Mutations in a minibinder against a bacterial DNA-binding transcriptional regulator

Target, a bacterial DNA-binding transcriptional regulator: MDPIWDDVEVRELLSVLLSFSGEREARAFLRDLLTESELREFARRWQTARLLDAGVSYAEIEATTGLSSTTIARISKWLKEGAGGYREILDRRRSAR

Starting minibinder: QTYPEEMRKFVGDVAGDIESPLVKANFDAAAKKYADMTPQAVKNMVAELRSLAGFLSPKDAAELQYAADLVEVAGEYFKKQAENQ

Backbone model:
Amino acid sequence: MDPIWDDVEVRELLSVLLSFSGEREARAFLRDLLTESELREFARRWQTARLLDAGVSYAEIEATTGLSSTTIARISKWLKEGAGGYREILDRRRSAR
Amino acid sequence: QTYPEEMRKFVGDVAGDIESPLVKANFDAAAKKYADMTPQAVKNMVAELRSLAGFLSPKDAAELQYAADLVEVAGEYFKKQAENQ
Repeated sequence: MDPIWDDVEVRELLSVLLSFSGEREARAFLRDLLTESELREFARRWQTARLLDAGVSYAEIEATTGLSSTTIARISKWLKEGAGGYREILDRRRSAR
Repeated sequence: QTYPEEMRKFVGDVAGDIESPLVKANFDAAAKKYADMTPQAVKNMVAELRSLAGFLSPKDAAELQYAADLVEVAGEYFKKQAENQ
């Protein structure tokens, strides 16, 4: 059990994320919430999850994303053992094709 | 390139990220003991690291366990990639 979800302020943030009516709202909120560096880092983490799911080697992922091999392994651990969020979304995108 | 070559490089990268000198010493000793880095050696290394964590302070145990988790995940990934060659 991950106690982060007991934090009422974390749940409030989740509620807002679930309330977006479209891309315009999501872009504006995320840009206000996150620094450019944070947004790019989150984007690289998601890119890495996609590359791992596609079976791309660590060496190629390092070259593509600039992330360290241990960061790539951490994301791989989350993909395998996390809450299932990455895997569920990746599987859904594959099925929608 | 080969599974053992990839694992040695990765294990070296993990060792370089370890902050606690005691954790690093235990990790390095295990890496040396299992230096042939076959898939079975990697599994044995991970099991030994997890066992060793039980003798450390809570903070050091968490760091060694995390290192073991990374080695395990990478080893499984590299093994699957080798099988798909």

All structures and binding effects described here were predicted by computation, and none was measured in a laboratory.

1. V14Y made the design far less likely to bind, by the model, than the starting sequence, which remained the incumbent. V14, in the binder's first helix, had only grazed the target's T70, and with tyrosine there the complex could not be modelled reliably. So light a contact did not necessarily mean spare room, and the ring may have been too large.

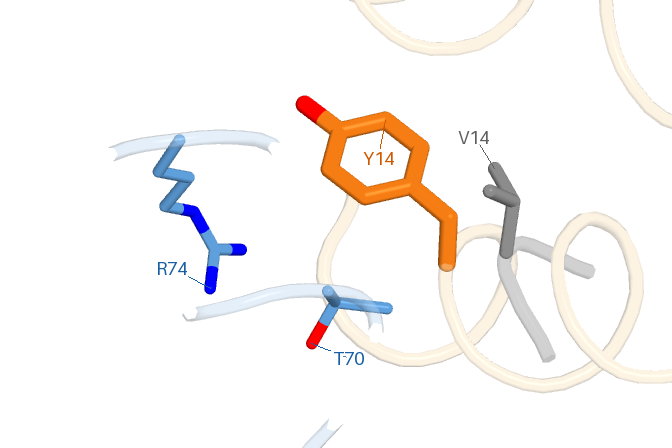
V14Y near the target's T70 and R74, with the old side chain in gray, the new one in orange and target residues in blue. Here and below, any dashes link polar atoms that lie close in one sampled model; only those that persist from model to model count as bonds in the text.

2. F10Y with L70M ranked far below the incumbent. The binder's F10, in helix 1, had packed against the target's Y58, S69, T70 and A73, and its L70, in helix 4, had met that same A73. No trustworthy binding geometry emerged. Burying a hydroxyl or exchanging a branched side chain for a flexible one could each have upset this cluster.

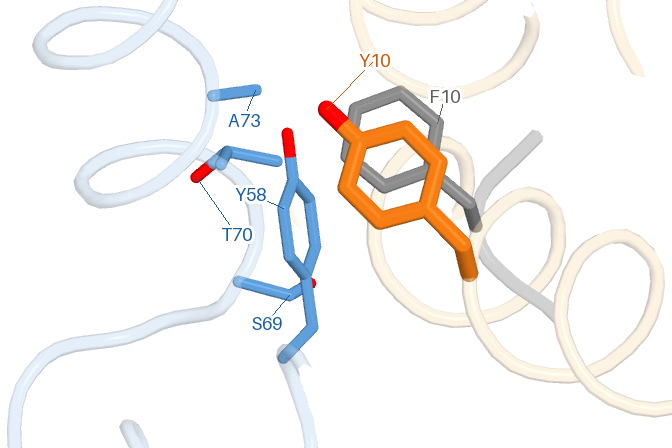
F10Y with the target's Y58, S69, T70 and A73.

3. A74M, in helix 4, ranked lower. Methionine kept alanine's contact with the target's Y58 and reached A73 as well, but the binder's Y77 lost its hydrogen bond to the target's L52 backbone and its packing on G55 and V56. The binder's D13 also settled against the target's S69, close to the like-charged E62. The extra bulk seemed to buy local contact by disturbing the fit elsewhere.

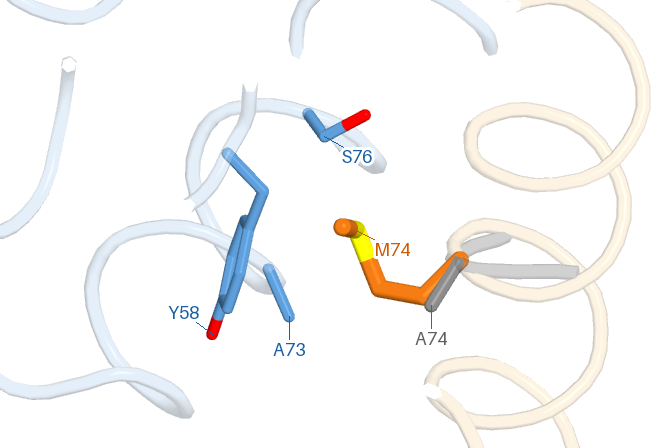
A74M beside the target's Y58, A73 and S76.

4. With D17I and Q81E, the design was much less likely to bind, by the model. The binder's D17 had hydrogen-bonded to the target's T70, and its Q81 to the backbone of the target's G55. Isoleucine cannot make such a bond, and glutamate lacks glutamine's amide donor. Either loss might have mattered, but the predicted arrangement was too uncertain to say which.

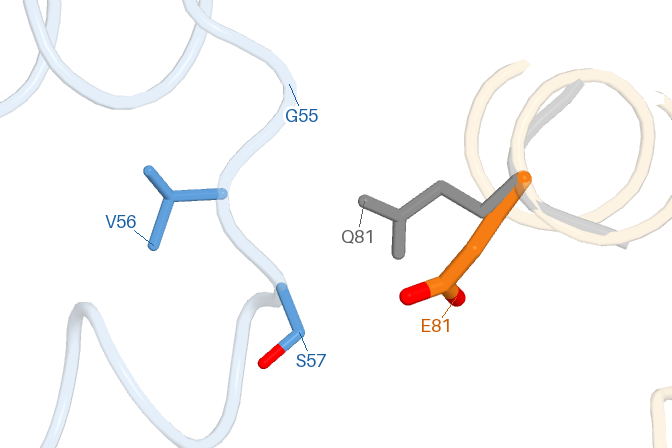
Q81E, laid onto the earlier design's pose, with the target's G55, V56 and S57.

5. A74I and Y77E together dropped the design far down the ranking, with no dependable model of the complex. The binder's Y77 had packed on the target's L52, G55, V56 and Y58 while hydrogen-bonding to the backbone of L52 and V56. Glutamate was a poor chemical substitute for that ring, and isoleucine may also have crowded the target's Y58, where A74 had rested.

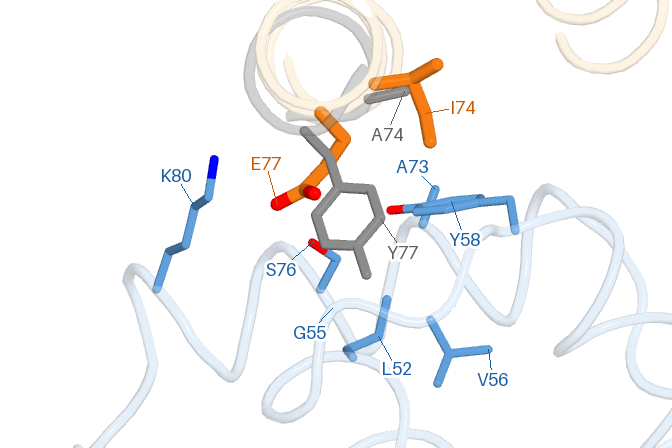
Y77E and A74I with the target's L52, G55, V56, Y58, A73, S76 and K80.

6. V14H also ranked far lower. Like tyrosine, histidine replaced a valine at the edge of the target's T70 and left the binder's placement unresolved. Since different rings gave the same result, limited space was a reasonable inference, although their polar groups could have contributed.

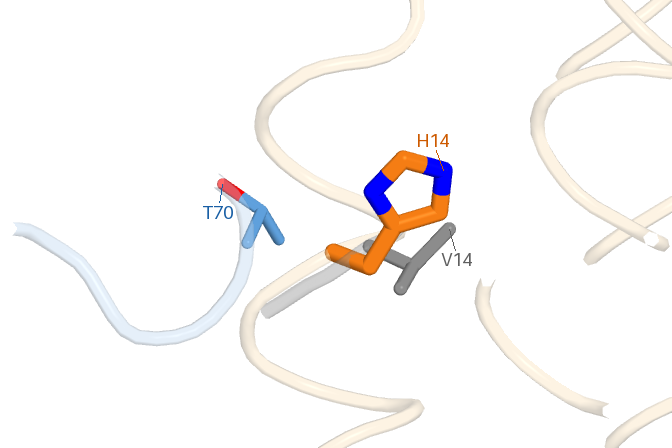
V14H, laid onto the earlier design's pose, next to the target's T70.

7. Y66E made the design more likely to bind, by the model, and it became the incumbent. The tyrosine, in helix 4, had hardly reached the target's R74, whereas glutamate formed salt bridges with both R74 and K77. The binder's V73 also gained packing on the target's A73. An acid facing this basic stretch of target helix was the likely source of the gain.

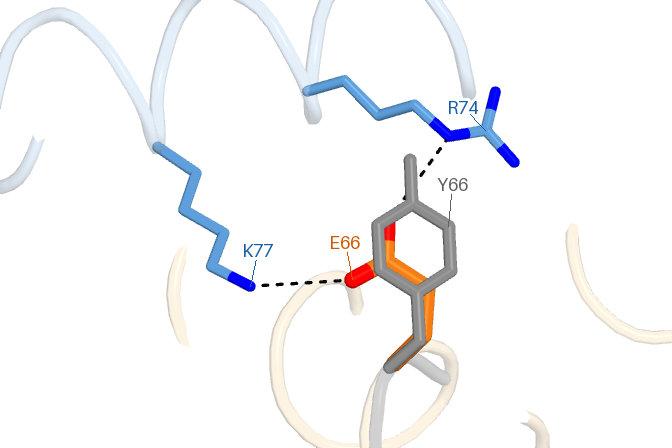
Y66E facing the target's R74 and K77.

8. Q81N left the ranking essentially unchanged and was not carried forward. Near the end of helix 4, the shorter amide kept the hydrogen bond to the backbone of the target's G55 but gave up glutamine's packing on S57. That packing appeared to count for little.

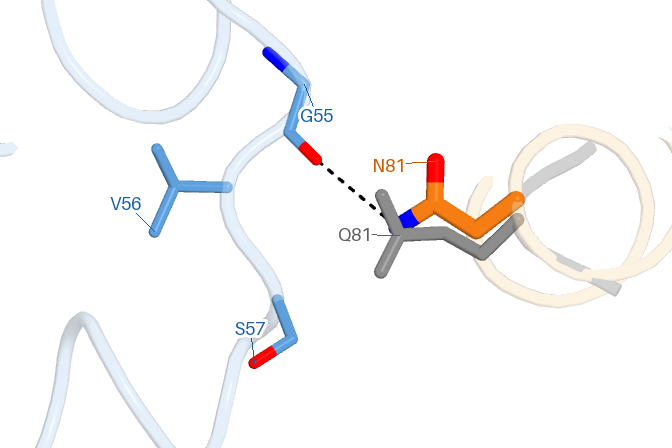
Q81N beside the target's G55, V56 and S57.

9. The pair A74F and E76Q ranked well below the incumbent, by a large margin. Phenylalanine still packed on the target's Y58, but the neutral glutamine lost the salt bridge from the binder's E76 to the target's K80. Elsewhere, the binder's F10 and D17 stopped packing on the target's Y58 and T70, respectively, and its E66 lost the bridge to the target's K77. Added bulk and lost charge were both plausible causes.

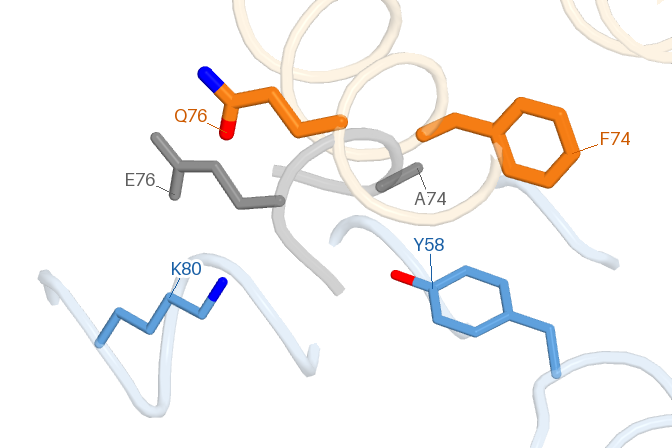
A74F and E76Q with the target's Y58 and K80.

10. E76R combined with Y77M was far less likely to bind, by the model. Arginine put a positive charge where the binder had paired with the target's K80, and found no stable partner. Methionine retained only the packing on the target's Y58, forfeiting tyrosine's backbone hydrogen bonds and its contacts with L52, G55 and V56. The binder's F10 and A74 also came away from Y58, and its V73 from the target's A73, suggesting a wider loosening.

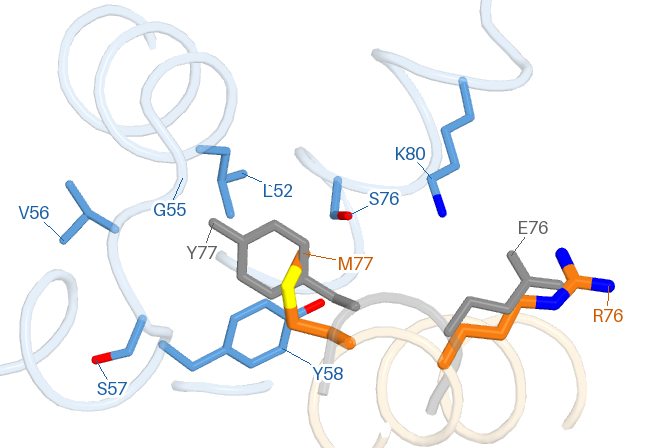
Y77M and E76R with the target's L52, G55, V56, S57, Y58, S76 and K80.

11. V14Y, this time with E66I, ranked far lower, and the model gave no credible complex. The binder's V14 packed on the target's T70 in the incumbent, and isoleucine could not replace the salt bridges from E66 to the target's R74 and K77. Because V14Y alone had already been very costly, this design said little about position 66.

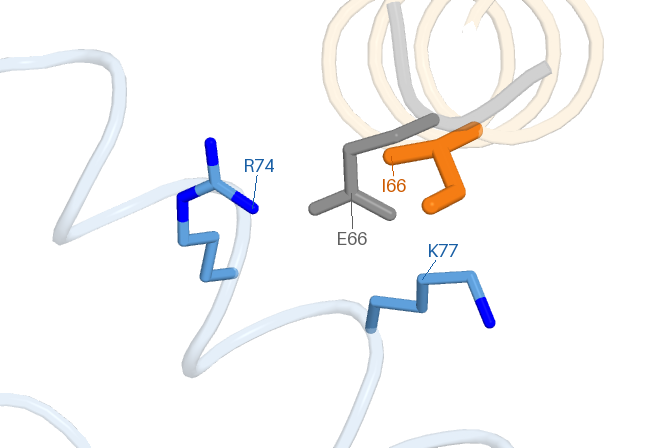
E66I opposite the target's R74 and K77.

12. K9D ranked about level with the incumbent, which stayed in place. The lysine, in helix 1, had formed a salt bridge with the target's E62, while aspartate made no persistent contact. Even reversing the charge had little effect, so this pairing was probably peripheral.

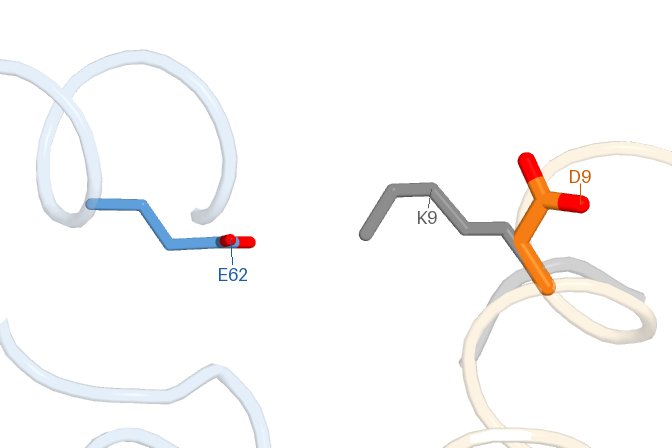
K9D near the target's E62.

13. L70R plus E76M made binding far less likely, by the model, and left the docking uncertain. In the incumbent, the binder's L70 packed on the target's A73 and R74, so arginine would have brought positive charge to an already basic surface. Methionine removed the acid that had paired with the target's K80. Both were chemically unfavorable, and their effects could not be separated.

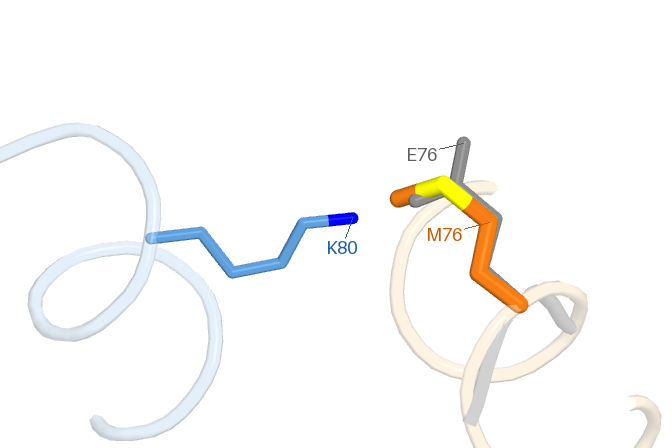
E76M, laid onto the earlier design's pose, near the target's K80.

14. E66W on its own ranked far lower. Tryptophan packed on the target's R74, and the binder's L70 picked up contact with the target's T70, but the salt bridges to R74 and K77 were gone. Together with Y66E, this argued that position 66 needed negative charge more than aromatic surface.

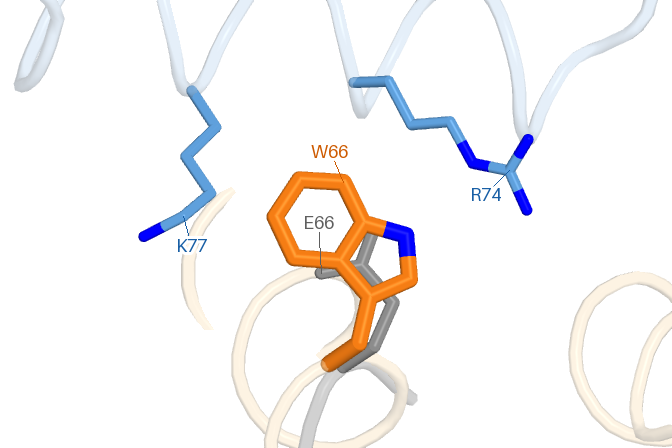
E66W with the target's R74 and K77.

15. A74S with F78M ranked higher and became the incumbent, retaining Y66E. Serine kept alanine's packing on the target's Y58 and added a hydrogen bond to it, while methionine, a turn further along helix 4, took over phenylalanine's contact with the same ring. The binder's V73 traded packing on the target's A73 for K80. A small hydroxyl plausibly suited the site, but neither mutation was tested alone, so the gain belonged to the pair.

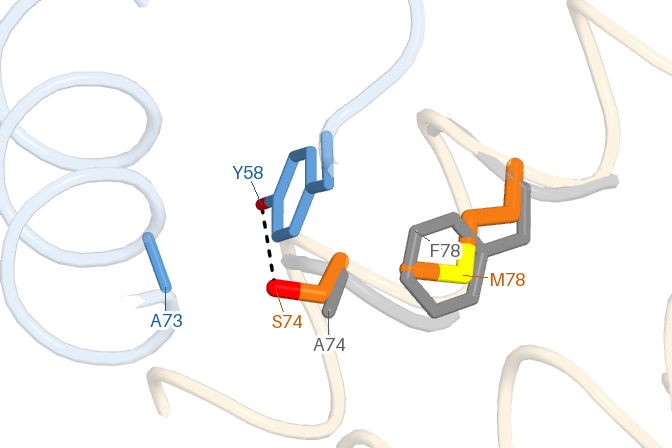
A74S and F78M with the target's Y58 and A73.

16. D17L and S74R left the design less likely to bind, by the model. Leucine still packed on the target's T70 and arginine on its Y58, but neither kept the hydrogen bond of the residue it replaced. The binder also lost F10's packing on the target's Y58, V73's on K80, and K9's salt bridge to E62. Lost hydrogen bonds or crowding at position 74 could have been responsible.

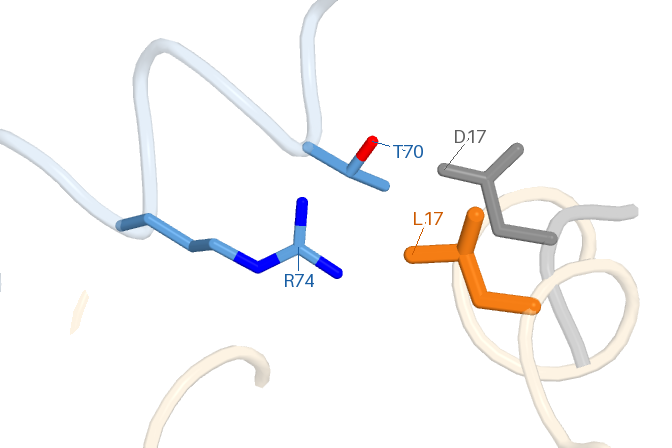
D17L beside the target's T70 and R74.

The best was design 15, carrying Y66E, A74S and F78M. It ranked far above the starting sequence, and its interface was predicted with confidence.

Final minibinder: QTYPEEMRKFVGDVAGDIESPLVKANFDAAAKKYADMTPQAVKNMVAELRSLAGFLSPKDAAELQEAADLVEVSGEYMKKQAENQ

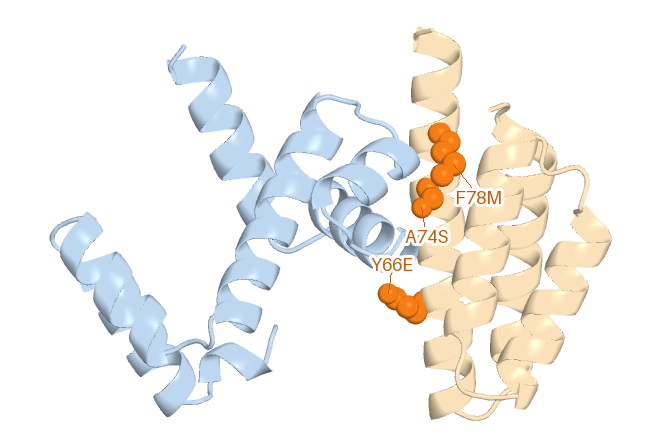
The whole final complex, with the target in pale blue, the binder in pale orange and the side chains that differ from the start as orange spheres.

The predictions favored a binder whose helices 1 and 4 closely covered the target's Y58 and A73, with acids facing the nearby basic residues. The clearest preference was for glutamate at binder position 66, opposite the target's R74 and K77. The binder's D69 and E76 extended that pattern to the target's K77 and K80, though D69 was never varied and E76 only in pairs.

The modelled core used the binder's F10, L70 and V73 for hydrophobic packing, and its Y77 for both packing and backbone hydrogen bonds around the target's L52 to V56. Beside the target's Y58, the predictions favored a small residue at binder position 74, best as serine with methionine at 78. Hydrogen bonds from the binder's D13, D17 and Q81 to the target's S69, T70 and G55 completed the interface. Asparagine served equally well at 81, and the lysine at 9 was dispensable.

The predictions disfavored rings at binder position 14, bulk at 74 and loss of the acid at 66. Designs that replaced the binder's F10, D17, L70, E76 or Y77 also all ranked lower, so those side chains looked worth keeping, although each was changed only alongside another mutation.